Substitutions in a nanobody against a POTRA domain-containing protein

The target was a POTRA domain-containing protein from Alphaproteobacteria.

Target sequence: MKLFNWLLGVSFCFLNSYGEKMSYVPGTEDIPLMEGTSHITEEPNVFDASQGRVSISKVISSSQIREIESFYENSLVNLGWKGLSKNKYQRGNQLLDIKIDPMGEKTLITFELKESR

Starting nanobody, numbered sequentially along the chain: QVQLVESGGGPVEAGGSLRLSCAASGRIGSNYAMAWFRQAPGKEREFLSVLFIALDEASIADSVKGRFTMSRDPAKITVYLQMNGLKPEDTAVYYCAAVDLSDKPVSPNADDFKDWGQGTQVTVSS

Computed backbone of the complex, before any changes:
């Protein structure tokens, strides 16, 4: 249904690309939540460490690993993040680590955001 | 700390069905995941399924997809593994495990599950 999402699902696919207010990973201000993802922790887990703050959020996705990696490679660069290595990004004093773990037919995604002081 | 007790194992004929239960005691919060693993003699523990409490959603390993399903009692203290179409290769000790996903650093493999039951034996005869 290639054009189905273009015509019937247009509100999700089109709007997510061009101007609908995007959902964000809990505990972040602007890390986009990939479509079809559900958060599995009610609130981000926040730890105060000696070198800064660490926020951890977990979500579950039915997407394949490569699709998840591609989405964040594209979206995070557009938001000013610099890729340090696969699934690791830096922007200013923020370091983002995205851990992707398949668990059967679903995939667990863990976002670890470190903010240095 | 969570205590887990499996039940419902036993002998079963090939092609048959069993439902395993895992009763949890202690604090199971919405940030928990509960999982089923099995271990055949001489093998490592094999992941079978996980249920994310907050979503009431299960994910099943490809090796048993279509035959096994995981579910939860709406009262939130018991999870089940429904096993259909059992084969002699399914003979193993079946373990229930739990983890608080708010703990860091947590990964969904066996090494990161903190609470384990004692196991229940399933024996499938041909």
């Amino acid at each position: 249904m290639k054009l189905f999402n273009w015509l019937l699902g247009v509100s999700f696919c089109f709007l997510n690309s061009y101007g609908e207010k995007m959902s964000y990973v809990p505990g972040t201000e602007d890390i986009p939540l990939m479509e079809g993802t559900s958060h599995i922790t009610e609130e981000p887990n926040v730890f105060d460490a000696s070198q800064g703050r660490v926020s951890i959020s977990k979500v579950i996705s039915s997407s394949q690993i490569r699709e998840i990696e591609s989405f964040y490679e594209n979206s995070l660069v557009n938001l000013g993040w610099k890729g340090l290595s696969k699934n690791k990004y830096q922007r200013g004093n923020q370091l983002l680590d995205i851990k992707i773990d398949p668990m059967g037919e679903k995939t667990l995604i863990t976002f670890e955001l470190k903010e240095s002081r | 700390q969570v205590q887990l007790v499996e039940s419902g194992g036993g002998p079963v004929e090939a092609g048959g069905s069993l439902r395993l239960s895992c009763a949890a005691s202690g604090r199971i919060g919405s940030n928990y995941a509960m999982a089923w693993f099995r271990q055949a003699p001489g093998k490592e523990r094999e992941f079978l399924s996980v249920l994310f409490i907050a979503l009431d959603e299960a994910s099943i390993a490809d090796s048993v997809k279509g035959r096994f399903t995981m579910s939860r009692d709406p009262a939130k203290i018991t999870v089940y593994l429904q096993m259909n179409g059992l084969k002699p290769e399914d003979t193993a000790v079946y373990y229930c495990a739990a983890v608080d996903l708010s703990d860091k650093p947590v990964s969904p493999n066996a090494d990161d599950f903190k609470d384990w039951g004692q196991g229940t034996q399933v024996t499938v005869s041909s």

All structures and changes in binding described here were predicted by computation, and none was measured.

Round 1. Our calculations indicated that L55W and E57P, both in CDR2, strongly disfavored complex formation, so the starting design remained the parent. Binder L55 had rested against target S38, I40 and I60, while E57 only grazed target K106. The variant could not be placed reliably on the target. Tryptophan may have been too bulky, or proline may have distorted the loop, but their effects could not be separated.

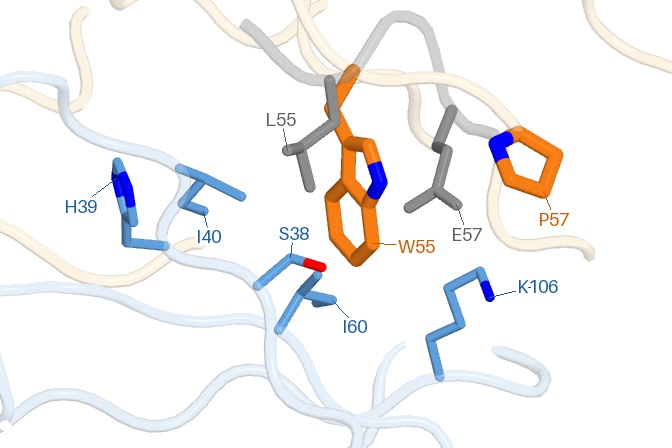
L55W and E57P laid onto the parent's pose, with old side chains in gray, new ones in orange, and target S38, H39, I40, I60 and K106 in blue. Here and below, any dashes link polar atoms that lie close in one sampled model; the text goes by what most predictions agree on, which may be fewer bonds.

Round 2. With S30N in CDR1, binding was expected to stay about level with the parent, and the substitution was not kept. Serine had formed a hydrogen bond to target E42, whereas asparagine only brushed target I40 and E42. That bond therefore seemed to contribute little, as is common where water competes for polar groups.

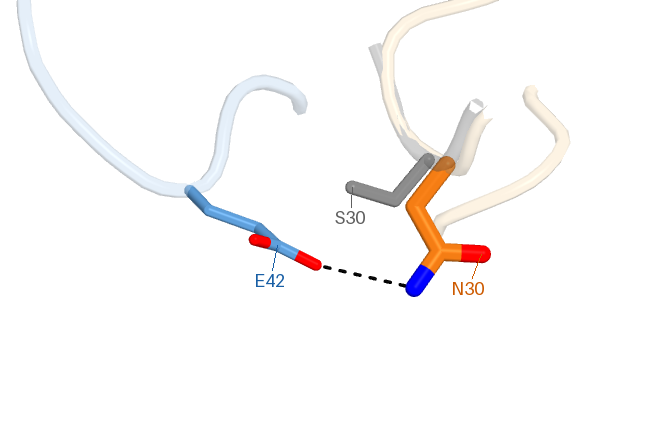
S30N beside target E42.

Round 3. F52H in CDR2 left the nanobody a much weaker predicted binder and was discarded. Phenylalanine had lain against target I40, I60 and M103, and with histidine no dependable binding arrangement emerged. These target side chains are all hydrophobic, so a smaller, more polar ring was probably a poor cover for them.

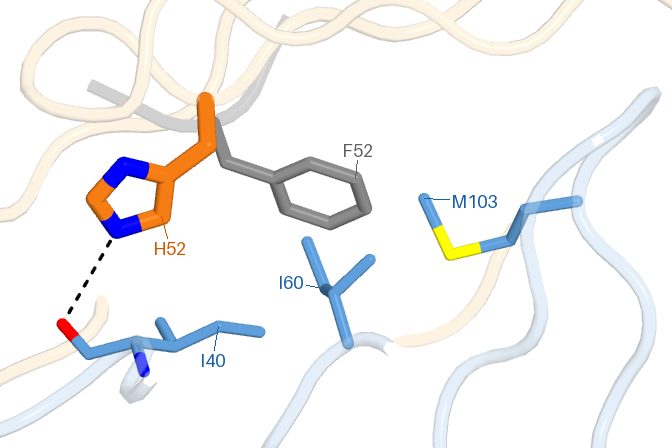
F52H with target I40, I60 and M103.

Round 4. The calculations indicated that A58W in CDR2 disfavored complex formation, and the parent was retained. Alanine had made only glancing contact with target K106, and the variant's position on the target was uncertain. The contacts thus gave no clear explanation for the loss.

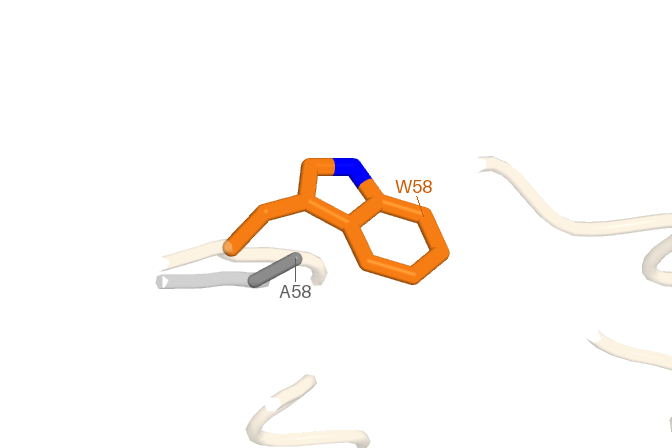
A58W, with no target residue near enough to be drawn.

Round 5. Once N31Y in CDR1 and P108V in CDR3 were introduced, binding was expected to decrease, and neither was carried forward. Binder N31 had hydrogen-bonded to the backbone of target E42, and P108 had sat against target D101 and M103. The variant gave no trustworthy complex. Losing the short amide that reached the target backbone was one plausible cause, although either substitution could have been responsible.

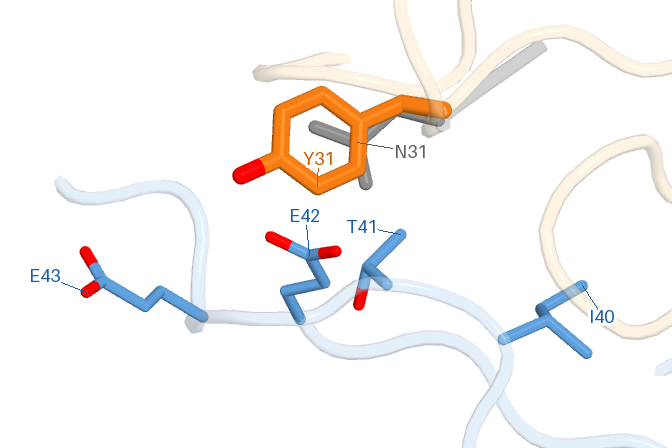
N31Y laid onto the parent's pose, with target I40, T41, E42 and E43.

Round 6. A54D in CDR2 with S102V in CDR3 made for a weaker binder in the model, and the pair was dropped. Binder A54 had lightly touched target I40, and S102 had made a backbone hydrogen bond with target N45. The new contacts could not be established. A carboxylate beside the hydrophobic I40 might have been costly, as might a beta-branched valine in the loop, but neither was tested alone.

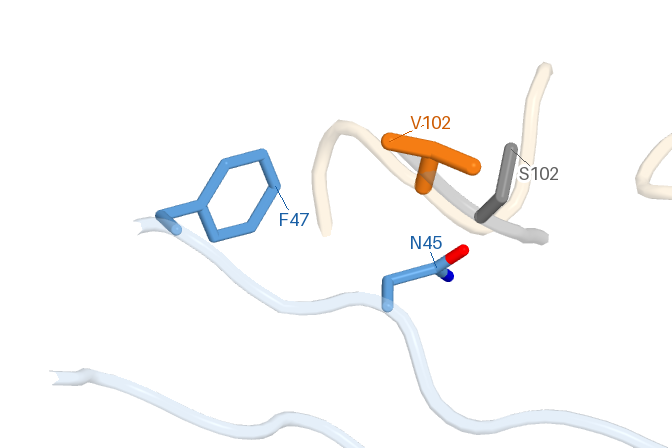
S102V with target N45 and F47.

Round 7. Our calculations indicated that L55I favored complex formation, and this variant became the parent. Isoleucine kept leucine's contacts with target S38 and I40 but no longer reached target I60, while binder P108 lost its contact with target M103. These losses did not explain the gain, though the branching of isoleucine may have suited the shape of CDR2 better.

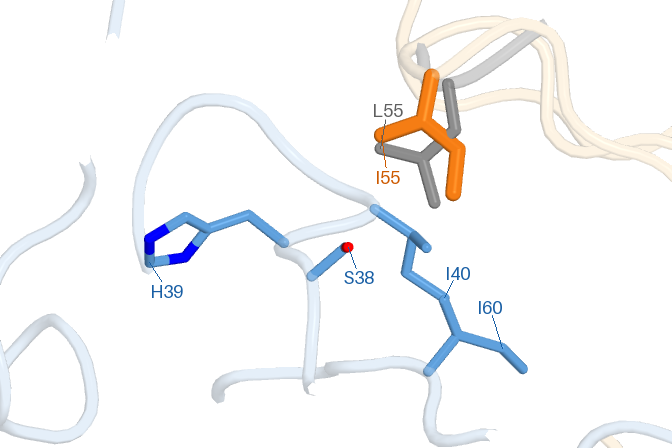
L55I with target S38, H39, I40 and I60.

Round 8. With S102L and P108A in CDR3, binding was expected to increase greatly, and both joined L55I in the parent. L102 preserved the backbone hydrogen bond with target N45 and added packing against target T41. Binder P108 had by then been lying against target P102, whereas alanine met target M103. Elsewhere, binder L101 gained contact with target T41, and I55 lost target S38. Fuller nonpolar coverage of the threonine and methionine was a likely benefit, although this round could not apportion the credit.

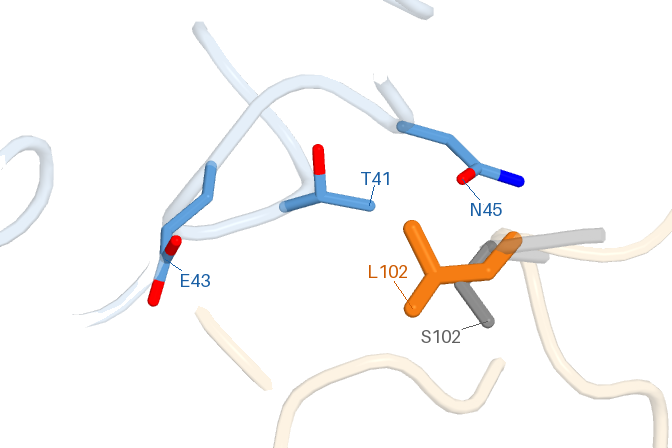
S102L with target T41, E43 and N45.

Round 9. A58R together with the reversion A108P left a much weaker predicted binder, so the parent stood. Arginine, like alanine before it, only skimmed target E105 and K106. Proline traded contact with target M103 for target P102. Binder I55 and E57 picked up packing against target H39 and K106, respectively, without rescuing the design. Withdrawal from M103 may have hurt, and so may a positive charge near K106.

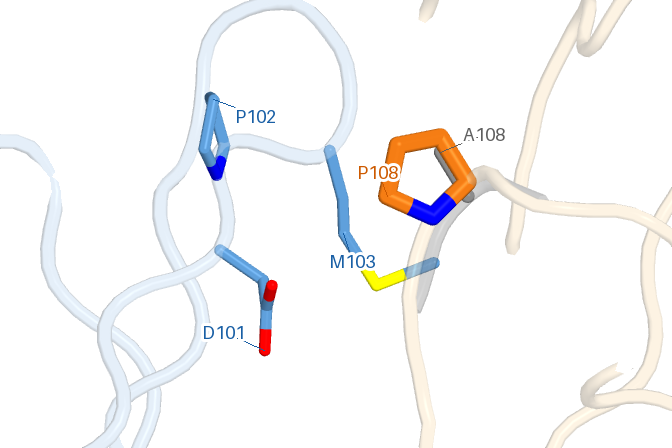
A108P with target D101, P102 and M103.

Round 10. By our calculations, G29S in CDR1 combined with A108P disfavored complex formation, and both were set aside. Neither glycine nor serine at position 29 touched the target consistently. This time proline kept target M103 and also met target P102, so loss of the methionine contact could not be a general explanation. The repeated setback suggested that proline's rigid backbone suited this CDR3 less well than alanine, though removing a flexible glycine could also have mattered.

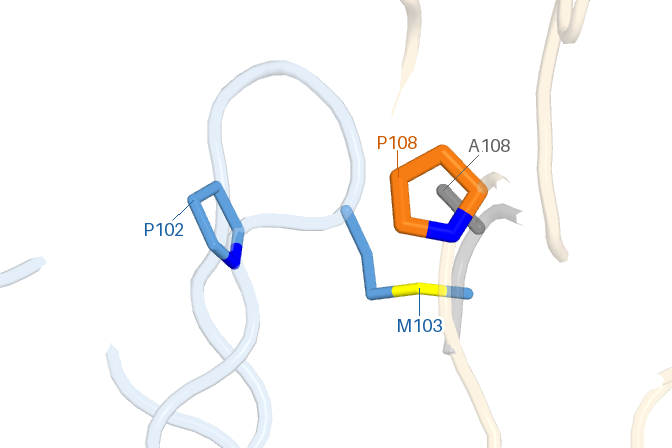
A108P with target P102 and M103.

Round 11. For K104I in CDR3, binding was expected to remain about the same as the parent's, and lysine stayed. In the starting design K104 had leaned on target F47 and I56, but in this parent it formed a salt bridge with target E112. Isoleucine replaced that bridge with packing against target I56. The ionic and hydrophobic contacts appeared to be of similar value, so the charge was probably dispensable.

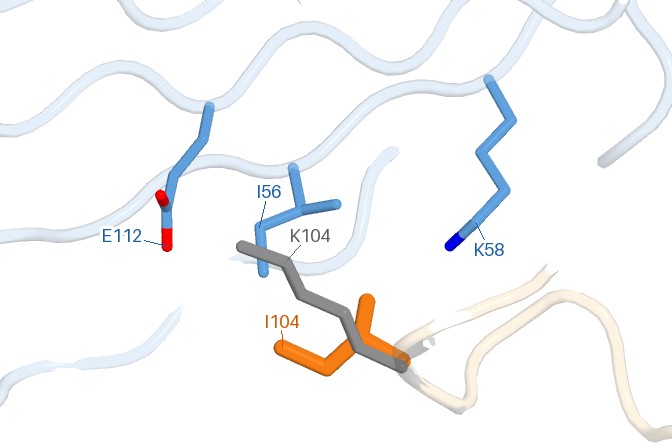
K104I with target I56, K58 and E112.

Round 12. S107M in CDR3 left the nanobody a far weaker binder in the prediction and was rejected. Both serine and methionine lay against target D101, but the neighboring binder residue V106 lost its packing against target L108. A long nonpolar side chain is a poor partner for aspartate, and accommodating it may have pulled the valine away from a useful hydrophobic contact.

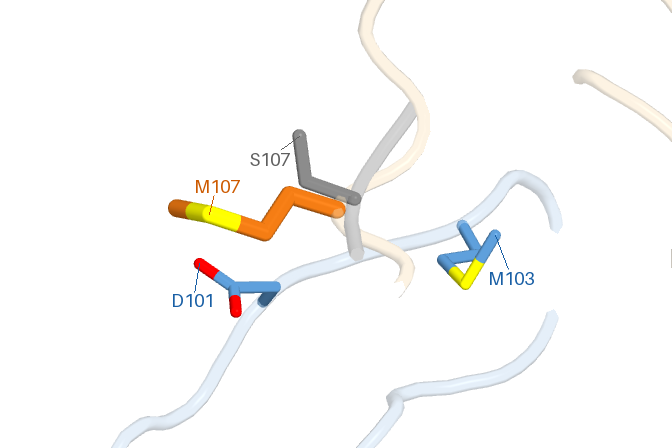
S107M with target D101 and M103.

Round 13. The calculations indicated that V50L in CDR2 with K104W strongly disfavored complex formation, and neither was kept. Leucine still contacted target M103, while tryptophan exchanged the salt bridge with target E112 for packing against target K99 and T110. Binder F52 shifted from target I40 to M103, and binder A54 settled against I40. In CDR3, L101 lost target T41 and L102 lost its backbone hydrogen bond with target N45. Added bulk at either site may have pushed both loops out of their earlier fit.

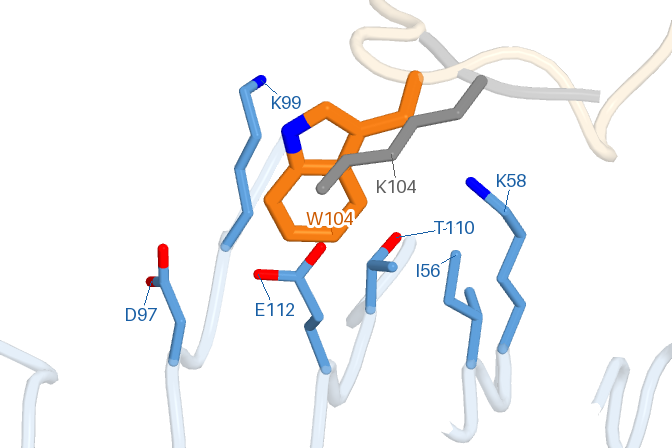
K104W with target I56, K58, D97, K99, T110 and E112.

Round 14. Once S107T and A108S were introduced, binding was expected to fall below that of the parent, which was retained. Threonine maintained the contact with target D101, but S108 only grazed target P102 and M103, where alanine had packed against the methionine. As in round 12, binder V106 lost target L108. This hinted that position 107 had little spare room, although a hydroxyl at 108 beside the hydrophobic M103 could also have contributed.

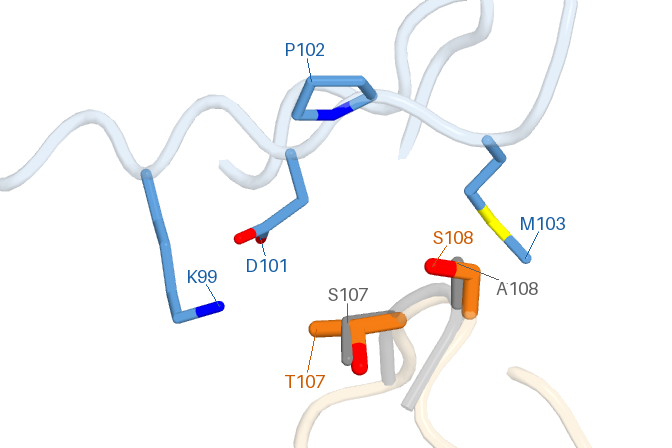
S107T and A108S with target K99, D101, P102 and M103.

Round 15. A54H with K104N made the nanobody a stronger predicted binder, and both entered the parent. Where alanine had scarcely reached target I40, histidine lay along target I40, T41 and E42. N104 gave up the salt bridge with target E112 and made a backbone hydrogen bond with target K58. Binder S30 also gained packing against target E42, and A58 gained a backbone hydrogen bond with target K106. A polar ring plausibly suited the mixed hydrophobic and polar surface facing position 54, but neither substitution was isolated.

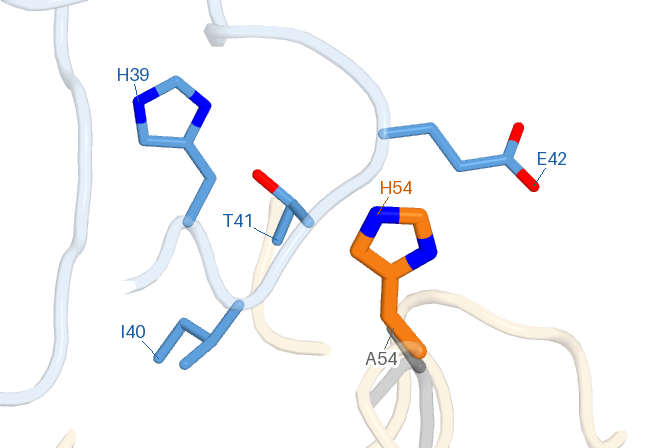
A54H with target H39, I40, T41 and E42.

Round 16. Our calculations indicated that A58Y was roughly neutral toward complex formation, and it was not adopted. The backbone hydrogen bond with target K106 gave way to a marginal contact, while binder I60 gained packing against target E105. These changes may have offset each other. Tolerance of tyrosine, albeit in a different parent, argued against size alone as the explanation for round 4.

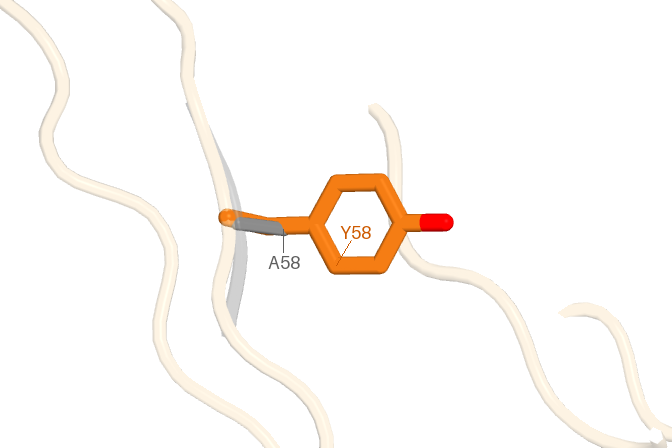
A58Y, with no target residue close enough to be shown.

The best design overall came from round 15 and carried A54H, L55I, S102L, K104N and P108A. It was predicted to bind far better than the starting nanobody, and its interface was modelled with confidence.

Final sequence: QVQLVESGGGPVEAGGSLRLSCAASGRIGSNYAMAWFRQAPGKEREFLSVLFIHIDEASIADSVKGRFTMSRDPAKITVYLQMNGLKPEDTAVYYCAAVDLLDNPVSANADDFKDWGQGTQVTVSS

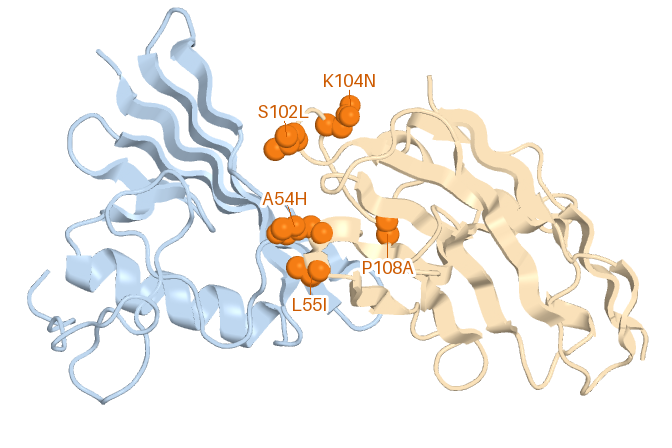
The whole final complex, with the target in pale blue, the binder in pale orange and the side chains that differ from the start as orange spheres.

Taken together, the predictions favored a binder that covered target I40, I60 and M103 with hydrophobic side chains. Binder F52 met the isoleucines and did not tolerate histidine, while binder F47, V50 and V106 met the methionine. Along target I40 to N45, the preferred design had histidine at 54 and leucines at 101 and 102. Isoleucine was favored over leucine at 55, for reasons the contacts left unclear.

Polar contacts completed the modelled interface. Hydrogen bonds involving backbone atoms joined binder A58, S59 and I60 to the target stretch from M103 to K106, binder N31 to target E42, L102 to target N45, and L101 and N104 to target K58. Binder E57 and K65 formed salt bridges with target K106 and E105, respectively, though their worth was never isolated. In CDR3, the predictions favored small residues near target D101 and M103, with serine at 107 and alanine at 108, while position 104 needed no positive charge.

The clearest things to avoid, according to the predictions, were histidine at 52, methionine at 107 and tryptophan at 58, each tested alone. Proline at 108 and added bulk at 50, 55 or 104 were also disfavored, but only alongside other substitutions, so those cautions were less certain.